# Mutating a nanobody against a DUF2917 domain

The target was a DUF2917 domain-containing protein from Verrucomicrobiales: MQTILPNSVLTRFFTKDRSRPQIRRTELSSRGLLTETFSKGGGITCVRGSLWITRNGQPEDILLRAGDRLTCGRRSGFVIEALEDAVVEVVC

The starting binder was a nanobody of 116 residues: EVQLVESGGGLVQAGGSLGLSCSASGLIFSRSLMGWYRQAPGKQREFVARILFSGSPEYADTVKGRFTISRDNAKNTVYLQMNSLKPEDTAVYYCSSFEQFGAEYWGQGTLVTVSS

This is the structural model for those sequences.
Amino acid sequence: MQTILPNSVLTRFFTKDRSRPQIRRTELSSRGLLTETFSKGGGITCVRGSLWITRNGQPEDILLRAGDRLTCGRRSGFVIEALEDAVVEVVC
Amino acid sequence: EVQLVESGGGLVQAGGSLGLSCSASGLIFSRSLMGWYRQAPGKQREFVARILFSGSPEYADTVKGRFTISRDNAKNTVYLQMNSLKPEDTAVYYCSSFEQFGAEYWGQGTLVTVSS
Repeated sequence: MQTILPNSVLTRFFTKDRSRPQIRRTELSSRGLLTETFSKGGGITCVRGSLWITRNGQPEDILLRAGDRLTCGRRSGFVIEALEDAVVEVVC
Repeated sequence: EVQLVESGGGLVQAGGSLGLSCSASGLIFSRSLMGWYRQAPGKQREFVARILFSGSPEYADTVKGRFTISRDNAKNTVYLQMNSLKPEDTAVYYCSSFEQFGAEYWGQGTLVTVSS
């Protein structure tokens, strides 16, 4: 229920609250894969382990260790590969 | 058809240095994550170093500051420079490649023996 403040009431009346990010946690076994796309942007966080990340159509790869974050632009796609057992958090 | 061939192993005194190389064929080297692992007798294989295809390296804590991984995409070769060697570095060193989508290949290994 989001009926708590005047701005919240207005937001609930005309639109759902879309300012709240969606956060998903995924556990990956070593060499596990996760594919993510970000139509409006978002982020990838390595919570545990190590992640090898490539962006579709781009020349560079990225390593995220535990605690590292990657900001992901609009209309971007990524392949996330676990180099060891890992936990990844995706924010859309 | 993928082949990884290590070279440069041998006997070296503690405190010494040794350079390993690994020639790769049958894969898209410029898009592969390359690495070095080692296995001492009676022990499990352990990570030593890896290098992203963009050139960023990562090291195991036990070798950080002593070992340097590098790659030459024109020669399809990855290198491991090992300095300040210790007897506990004695192991068979394996070259590895990790392709996109989880395919992984291994070389046959090269023996490094560090005498005290």

Numbering runs sequentially along each chain, not by an antibody scheme. All structures and binding outcomes here are computational predictions, not measurements.

The site lay on target strands bearing Trp52, Thr54, Leu63, Val79 and Glu81, and on loops bearing Pro59 to Asp61 and Leu83. The nanobody's CDR2 ran along target Asp61 to Leu63, its CDR1 Leu33 rested on target Trp52 and Leu83, and its CDR3 reached from target Arg31 to Thr54 and Val79.

Each trial mutated the template, meaning the best design so far, and mutations were carried forward only where stated.

## Trial 1: L33V and Q100S

L33V with Q100S was strongly disfavored by the calculation. Binder Leu33 had lain against target Trp52 and Leu83, and binder Gln100 had hydrogen-bonded to target Thr54. Both replacements were shorter and may have fallen short of these partners, but the variant could not be placed reliably.

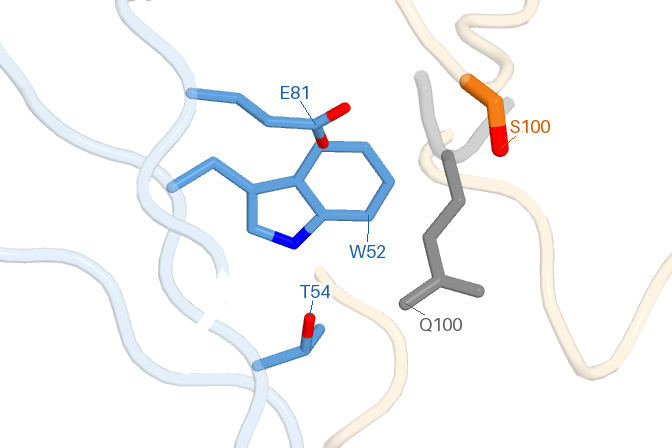
Q100S overlaid on the template's pose near target Trp52, Thr54 and Glu81, with the old side chain gray, the new one orange and target residues blue. Only one of the repeated predictions is pictured each time, with dashes for its possible hydrogen bonds; the text follows the consensus of the predictions, so the two can differ.

## Trial 2: Q100L and G102N

Predicted binding was greatly reduced by Q100L and G102N, and the binding geometry became uncertain. Leucine could not supply binder Gln100's hydrogen bond to target Thr54. Binder Gly102 had only grazed target Arg31 and Glu81, though adding a side chain might have constrained the loop.

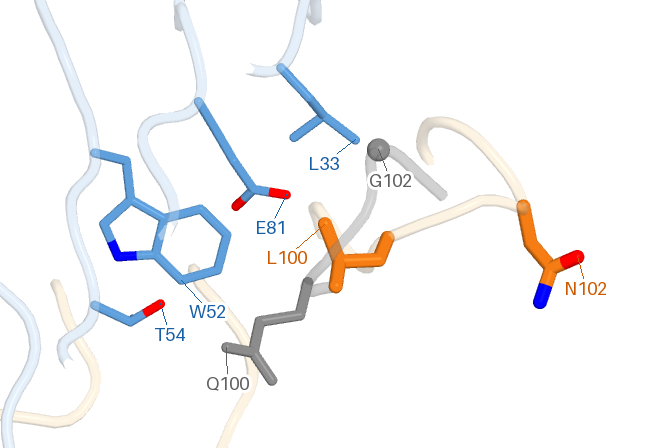
Q100L and G102N overlaid on the template's pose near target Leu33, Trp52, Thr54 and Glu81.

## Trial 3: F53Y and Q100V

F53Y and Q100V together were predicted to destabilize the complex severely. Binder Phe53 had contacted target Trp52, Thr54, Glu60 and Asp61. Tyrosine retained its ring, whereas valine removed binder Gln100's polar tip, but with no dependable model neither change could be singled out.

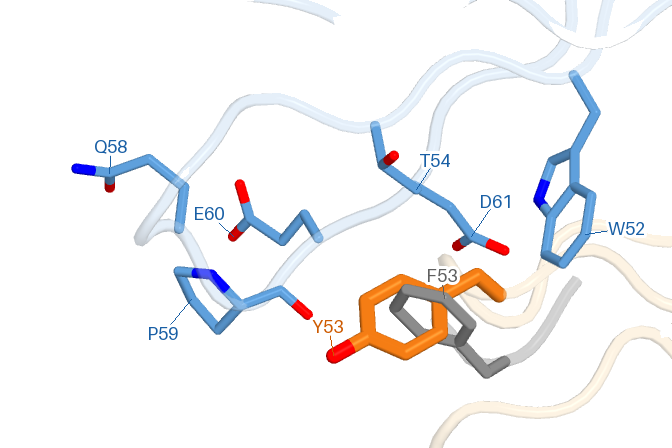
F53Y overlaid on the template's pose near target Trp52, Thr54 and Pro59 to Asp61.

## Trial 4: R50Y and L52Q

The calculation heavily disfavored R50Y with L52Q and left the nanobody's position unresolved. Binder Arg50 had leaned on target Leu83, and binder Leu52 on target Asp61, Ile62 and Leu63. A polar amide may have suited that largely hydrophobic patch poorly, and a rigid ring may not have fitted where flexible arginine had.

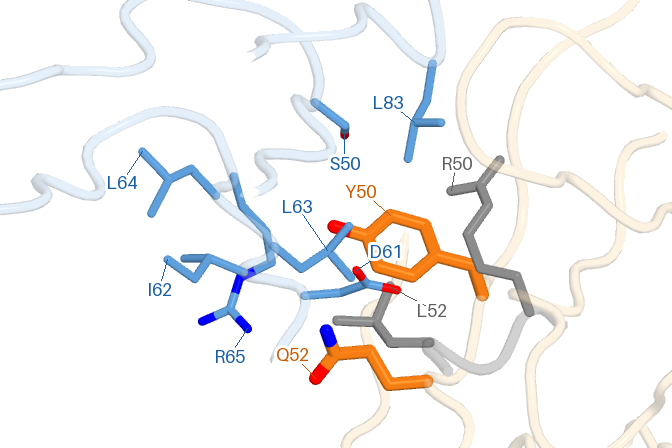
R50Y and L52Q with target Asp61, Ile62, Leu63 and Leu83.

## Trial 5: F98M

F98M greatly improved predicted binding and became the template. In CDR3, Phe98 had touched target Arg31, Trp52 and Leu83, and Met98 kept the first two. Binder Gln100 gained a hydrogen bond to the backbone of target Trp52 and contact with Val79. The backbone of binder Glu99 now bonded to target Arg31, which lost its salt bridge to binder Glu104.

The gains lay with the neighbors, suggesting that slim, flexible methionine let the loop settle more closely than the ring had.

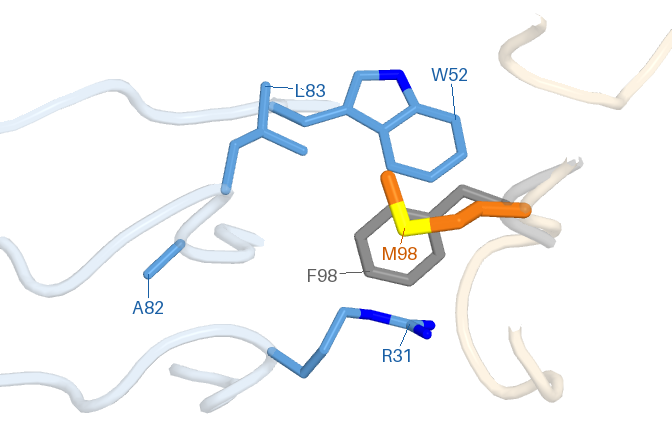
F98M with target Arg31, Trp52, Ala82 and Leu83.

## Trial 6: R31T and L52K

With R31T and L52K, predicted binding fell sharply and no trustworthy arrangement emerged. In this template, binder Arg31 only brushed target Trp52, Gln58 and Pro59, while binder Leu52 sat against target Asp61 to Leu63. Placing a charge in that close contact may have been costly, though the mutations were not separated.

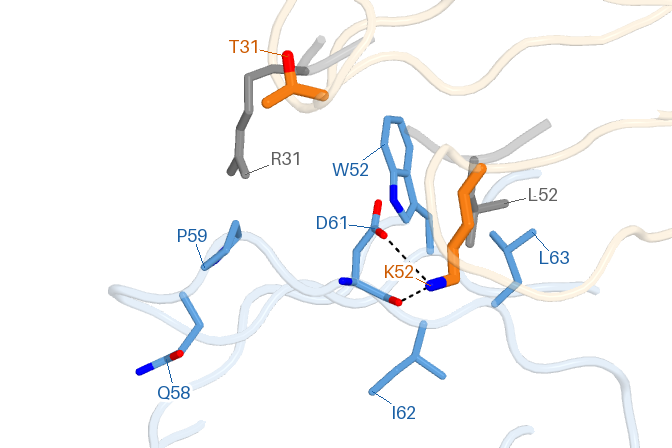
R31T and L52K with target Trp52, Pro59, Asp61 and Leu63.

## Trial 7: E58T and Q100S

The pair E58T and Q100S was strongly disfavored by the calculation, and the variant's placement was doubtful. Binder Glu58 had contacted target Leu63 and Arg65. Binder Gln100 had hydrogen-bonded to target Thr54 and the Trp52 backbone while touching Val79, a span that serine was probably too short to cover.

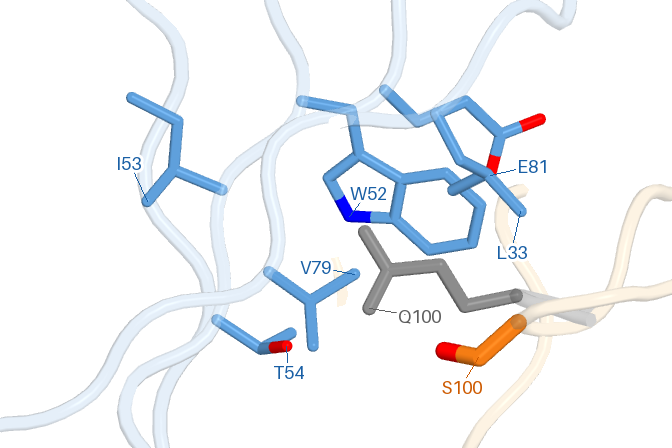
Q100S overlaid on the template's pose near target Trp52, Thr54, Val79 and Glu81.

## Trial 8: Q100R

Q100R left predicted binding essentially unchanged and was not retained. Binder Arg100 preserved glutamine's contacts with target Trp52, Thr54 and Val79 and added a salt bridge to Glu81. Binder Met98 gained target Leu83, while binder Phe53 lost target Thr54. A new salt bridge need not bring a net gain, since both charges must shed water to form it.

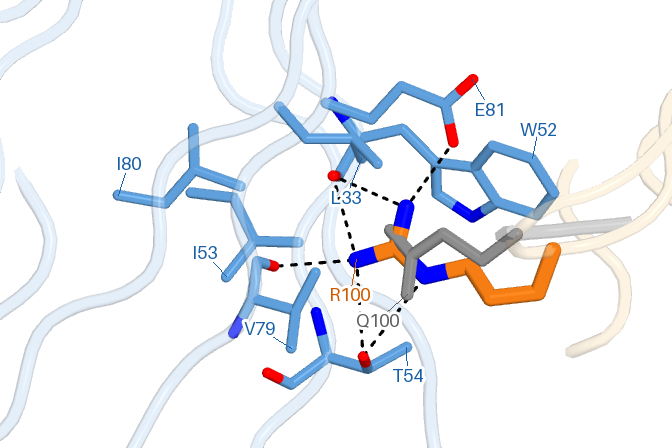
Q100R with target Trp52, Thr54, Val79 and Glu81.

## Trial 9: L52I and Q100R

L52I combined with Q100R was predicted to stabilize the complex, and both entered the template. Binder Ile52 kept leucine's contacts with target Asp61 to Leu63 and also reached target Trp52. Binder Arg100 again paired with target Glu81, and now hydrogen-bonded to the backbones of both Trp52 and Val79.

Further along CDR2, Ser56 met target Leu63 and the Pro57 backbone bonded to target Arg65, while Glu58 left target Leu63 and lay near the like-charged target Glu84. Because Q100R alone had been neutral, isoleucine's branched shape probably mattered, by itself or in concert with arginine.

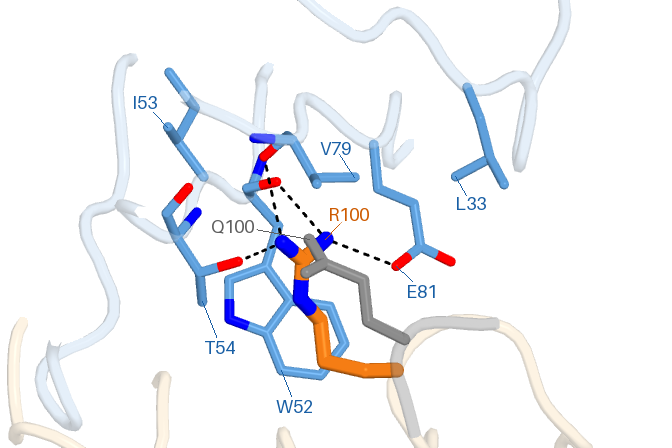
Q100R with target Trp52, Thr54, Val79 and Glu81.

## Trial 10: L33F and F53N

L33F and F53N brought a large drop in predicted binding, with no reliable model of the complex. Binder Leu33 had fitted against target Trp52 and Leu83, and binder Phe53 against target Trp52 and Asp61. Phenylalanine may have crowded the first spot, while asparagine offered little nonpolar surface for the second.

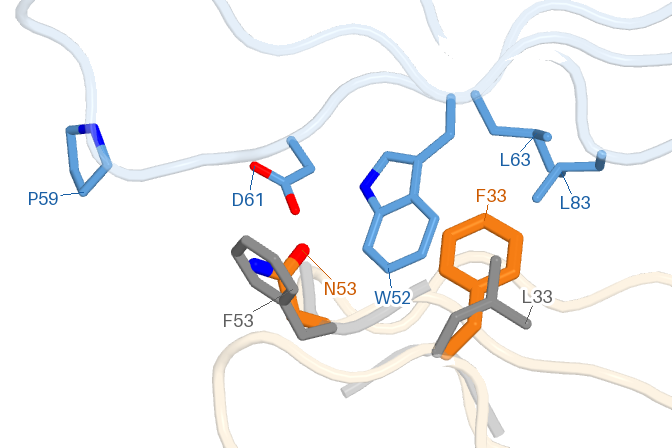
L33F and F53N with target Trp52, Asp61, Leu63 and Leu83.

## Trial 11: F53I and S54R

The calculation strongly disfavored F53I with S54R. Unlike Phe53, binder Ile53 held no steady contact with the target. Binder Ser54 had tied down target Asp61 through side-chain and backbone hydrogen bonds, of which Arg54 kept only a backbone-to-backbone link. Binder Leu33 and Arg50 moved onto target Leu63 as binder Ser56 and Pro57 lost their contacts, suggesting that CDR2 had slipped.

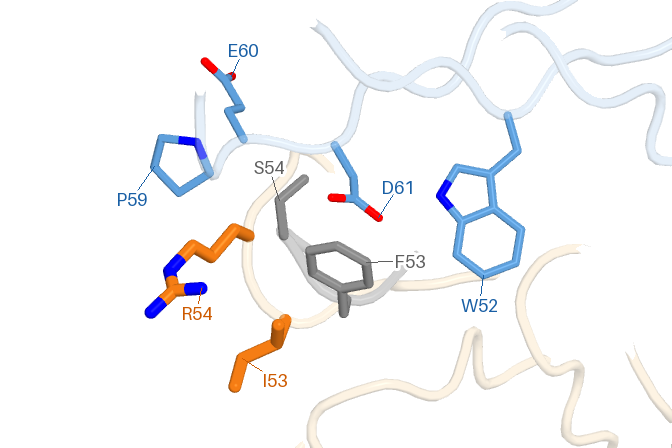
F53I and S54R with target Trp52, Pro59, Glu60 and Asp61.

## Trial 12: E58Y and R100L

E58Y and R100L were predicted to destabilize the complex greatly, leaving its geometry uncertain. Binder Glu58 had hydrogen-bonded to target Ser50 and touched Arg65. Tyrosine removed its charge from the vicinity of target Glu84, but leucine could reproduce neither binder Arg100's hydrogen bonds nor its salt bridge, which may have outweighed any relief.

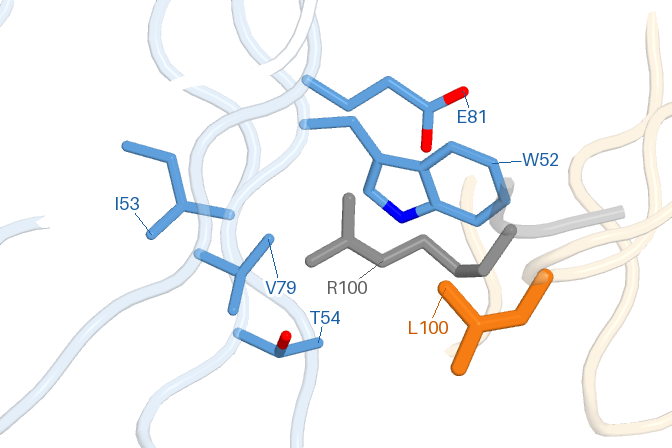
R100L overlaid on the template's pose near target Trp52, Thr54, Val79 and Glu81.

## Trial 13: I52T and E58W

Predicted binding was much reduced by I52T with E58W. Binder Thr52 gained a hydrogen bond to target Asp61 but lost isoleucine's contacts with target Trp52 and Ile62. Binder Trp58 spread over target Leu63 to Arg65, without glutamate's bond to Ser50. The backbone bonds from binder Pro57 to target Arg65 and binder Phe101 to target Glu81 also disappeared, so the disturbance seemed to reach both loops.

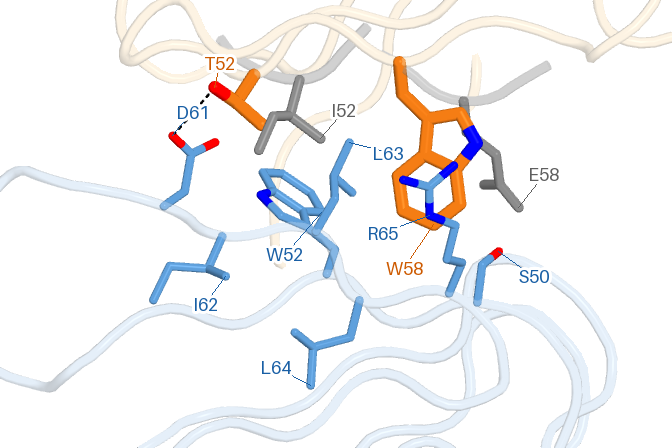
I52T and E58W with target Ser50, Trp52 and Asp61 to Arg65.

## Trial 14: F53Y and S56A

F53Y with S56A was favored by the calculation and became the template. Binder Tyr53 kept phenylalanine's contacts with target Trp52 and Asp61, and added contact with Glu60 and a hydrogen bond to the Pro59 backbone. Binder Ala56 touched target Leu63 as serine had, offering it a nonpolar partner.

Either mutation could have supplied the gain. Tyrosine's acceptance here suggested that Q100V had been the liability in trial 3, although the template had since changed.

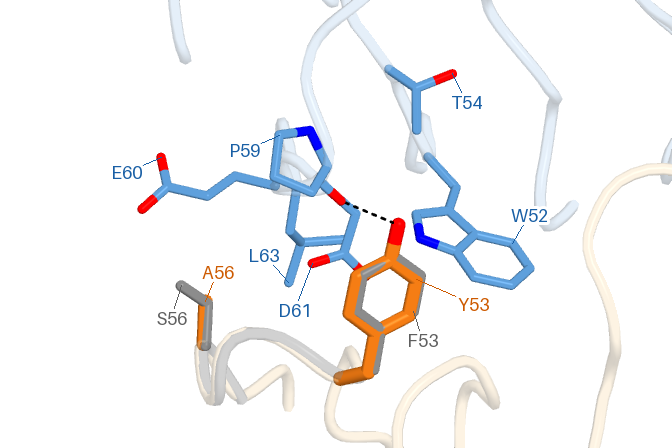
F53Y and S56A with target Trp52, Pro59, Glu60, Asp61 and Leu63.

## Trial 15: S54K

On its own, S54K reduced predicted binding drastically. Binder Lys54 lost all of serine's hydrogen bonds to target Asp61 and merely lay against Glu60. Binder Ile52 and Tyr53 both left target Trp52, and Tyr53 lost its bond to target Pro59. As with arginine earlier, a positive charge beside this acidic loop apparently could not replace a small, well-placed hydroxyl.

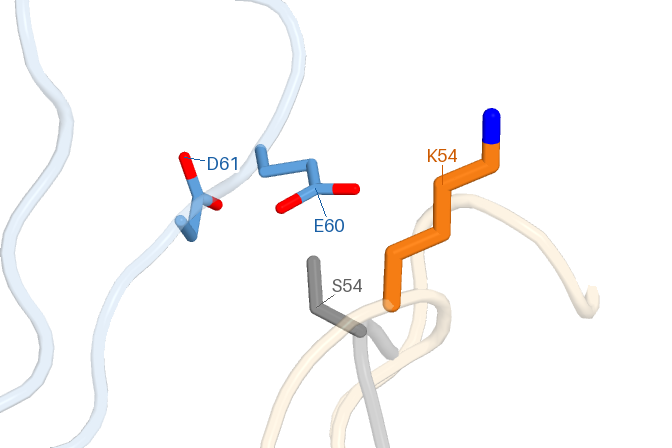
S54K with target Glu60 and Asp61.

## Trial 16: I52H and G102V

The calculation went heavily against I52H and G102V, finding no dependable placement. Binder Ile52 had nestled against target Trp52 and Asp61 to Leu63, and the backbone of binder Gly102 had bonded to target Arg31. A polar ring may have fitted the former patch poorly, or branched valine may have distorted CDR3.

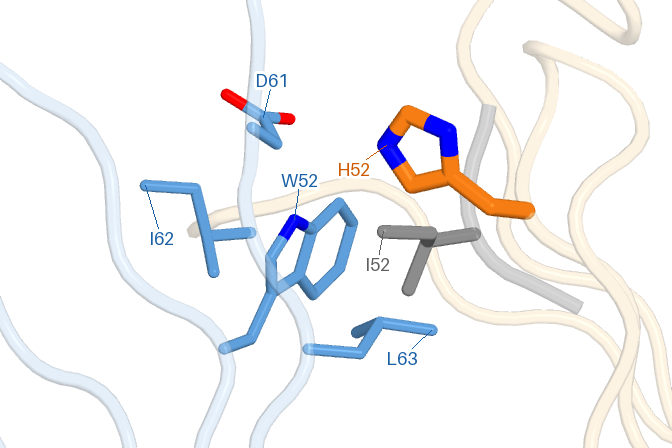
I52H with target Trp52, Asp61, Ile62 and Leu63.

## Trial 17: L33W and R100K

L33W with R100K was predicted to be highly destabilizing, and the modelled arrangement was unreliable. Tryptophan was possibly too bulky for binder Leu33's place against target Trp52 and Leu83. Lysine kept binder Arg100's charge, but its single amino group might not have bonded to target Trp52, Thr54, Val79 and Glu81 at once.

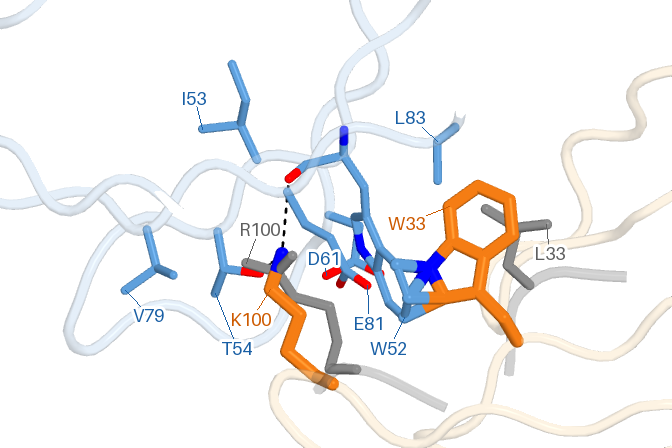
L33W and R100K with target Trp52, Thr54, Val79, Glu81 and Leu83.

## Trial 18: Y53F and F101Y

Y53F and F101Y lowered predicted binding steeply and left the complex poorly defined. The reversion removed the hydroxyl that presumably linked binder Tyr53 to target Pro59. Binder Phe101 had lain on target Leu33 and Val79, a hydrophobic surface where a hydroxyl might lack a partner. Earlier templates had tolerated Phe53, which cast suspicion on F101Y without isolating it.

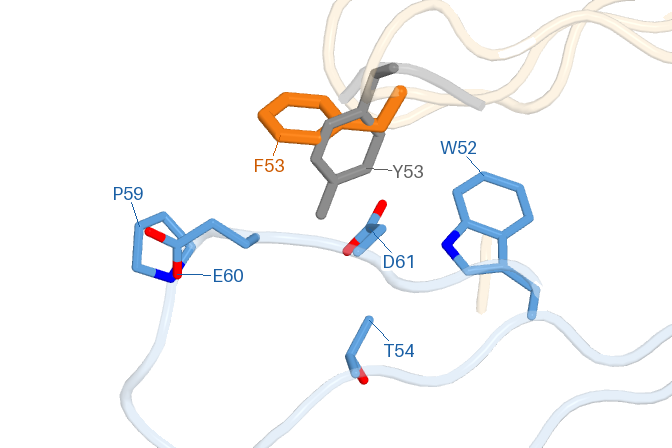
Y53F with target Trp52, Thr54 and Pro59 to Asp61.

## Trial 19: E58W

E58W alone was strongly disfavored by the calculation. Binder Trp58 contacted target Leu63, Arg65 and Leu83 and removed the like-charge pairing with Glu84, but gave up the hydrogen bond to Ser50. Binder Tyr53 also lost target Trp52, Pro59 and Glu60. The large ring probably gained its contacts by displacing the rest of CDR2.

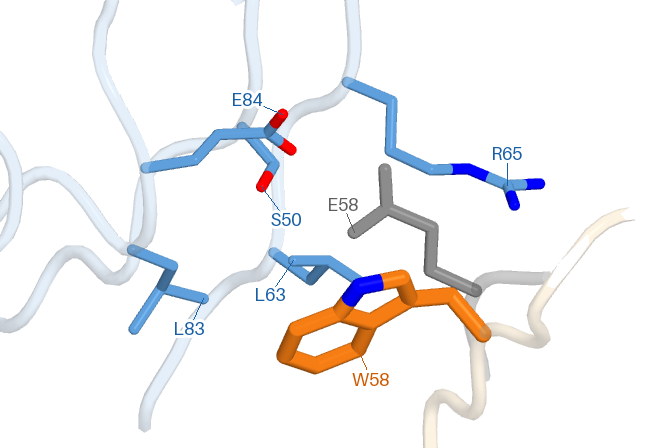
E58W with target Ser50, Leu63, Arg65, Leu83 and Glu84.

## The final design

The best design came from trial 14 and carried L52I, F53Y, S56A, F98M and Q100R. Its interface was modelled with confidence, and its predicted binding was greatly improved over the start.

Its sequence was: EVQLVESGGGLVQAGGSLGLSCSASGLIFSRSLMGWYRQAPGKQREFVARIIYSGAPEYADTVKGRFTISRDNAKNTVYLQMNSLKPEDTAVYYCSSMERFGAEYWGQGTLVTVSS

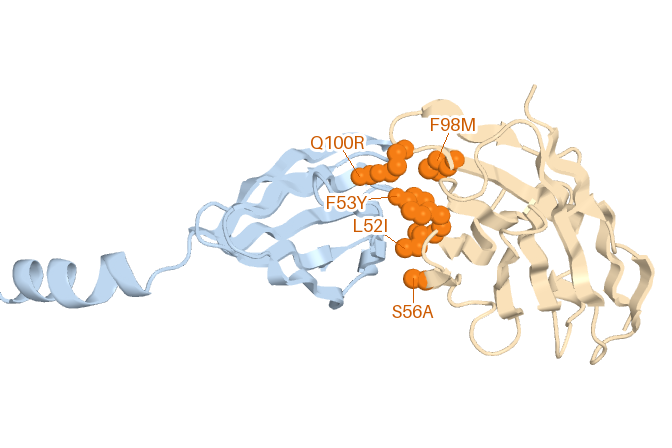
The final complex, with the target pale blue, the binder pale orange and side chains that differ from the start as orange spheres.

## What the target wants from a binder

The predictions favored covering target Trp52 and its hydrophobic neighbors with moderately sized nonpolar side chains: binder Leu33, Ile52 and Met98, with Ala56 on target Leu63. Methionine in place of phenylalanine at 98 gave the clearest single gain.

At the target's Pro59 to Asp61 loop, they favored an aromatic residue at binder position 53, tyrosine in the best design, and a small hydrogen-bonding serine at 54. In CDR3, they favored a long side chain with a branched polar tip at 100, arginine or glutamine, to engage target Thr54 and the nearby backbone. Binder Phe101 covered target Leu33 and Val79, while the backbones of binder Glu99 and Gly102 held target Arg31.

The clearest changes to avoid were lysine at binder position 54 and tryptophan at 58, each disfavored alone. Polar residues at 52, short or nonpolar residues or lysine at 100, resizing binder Leu33 and replacing Gly102 were all disfavored only in pairs, so those warnings are less certain.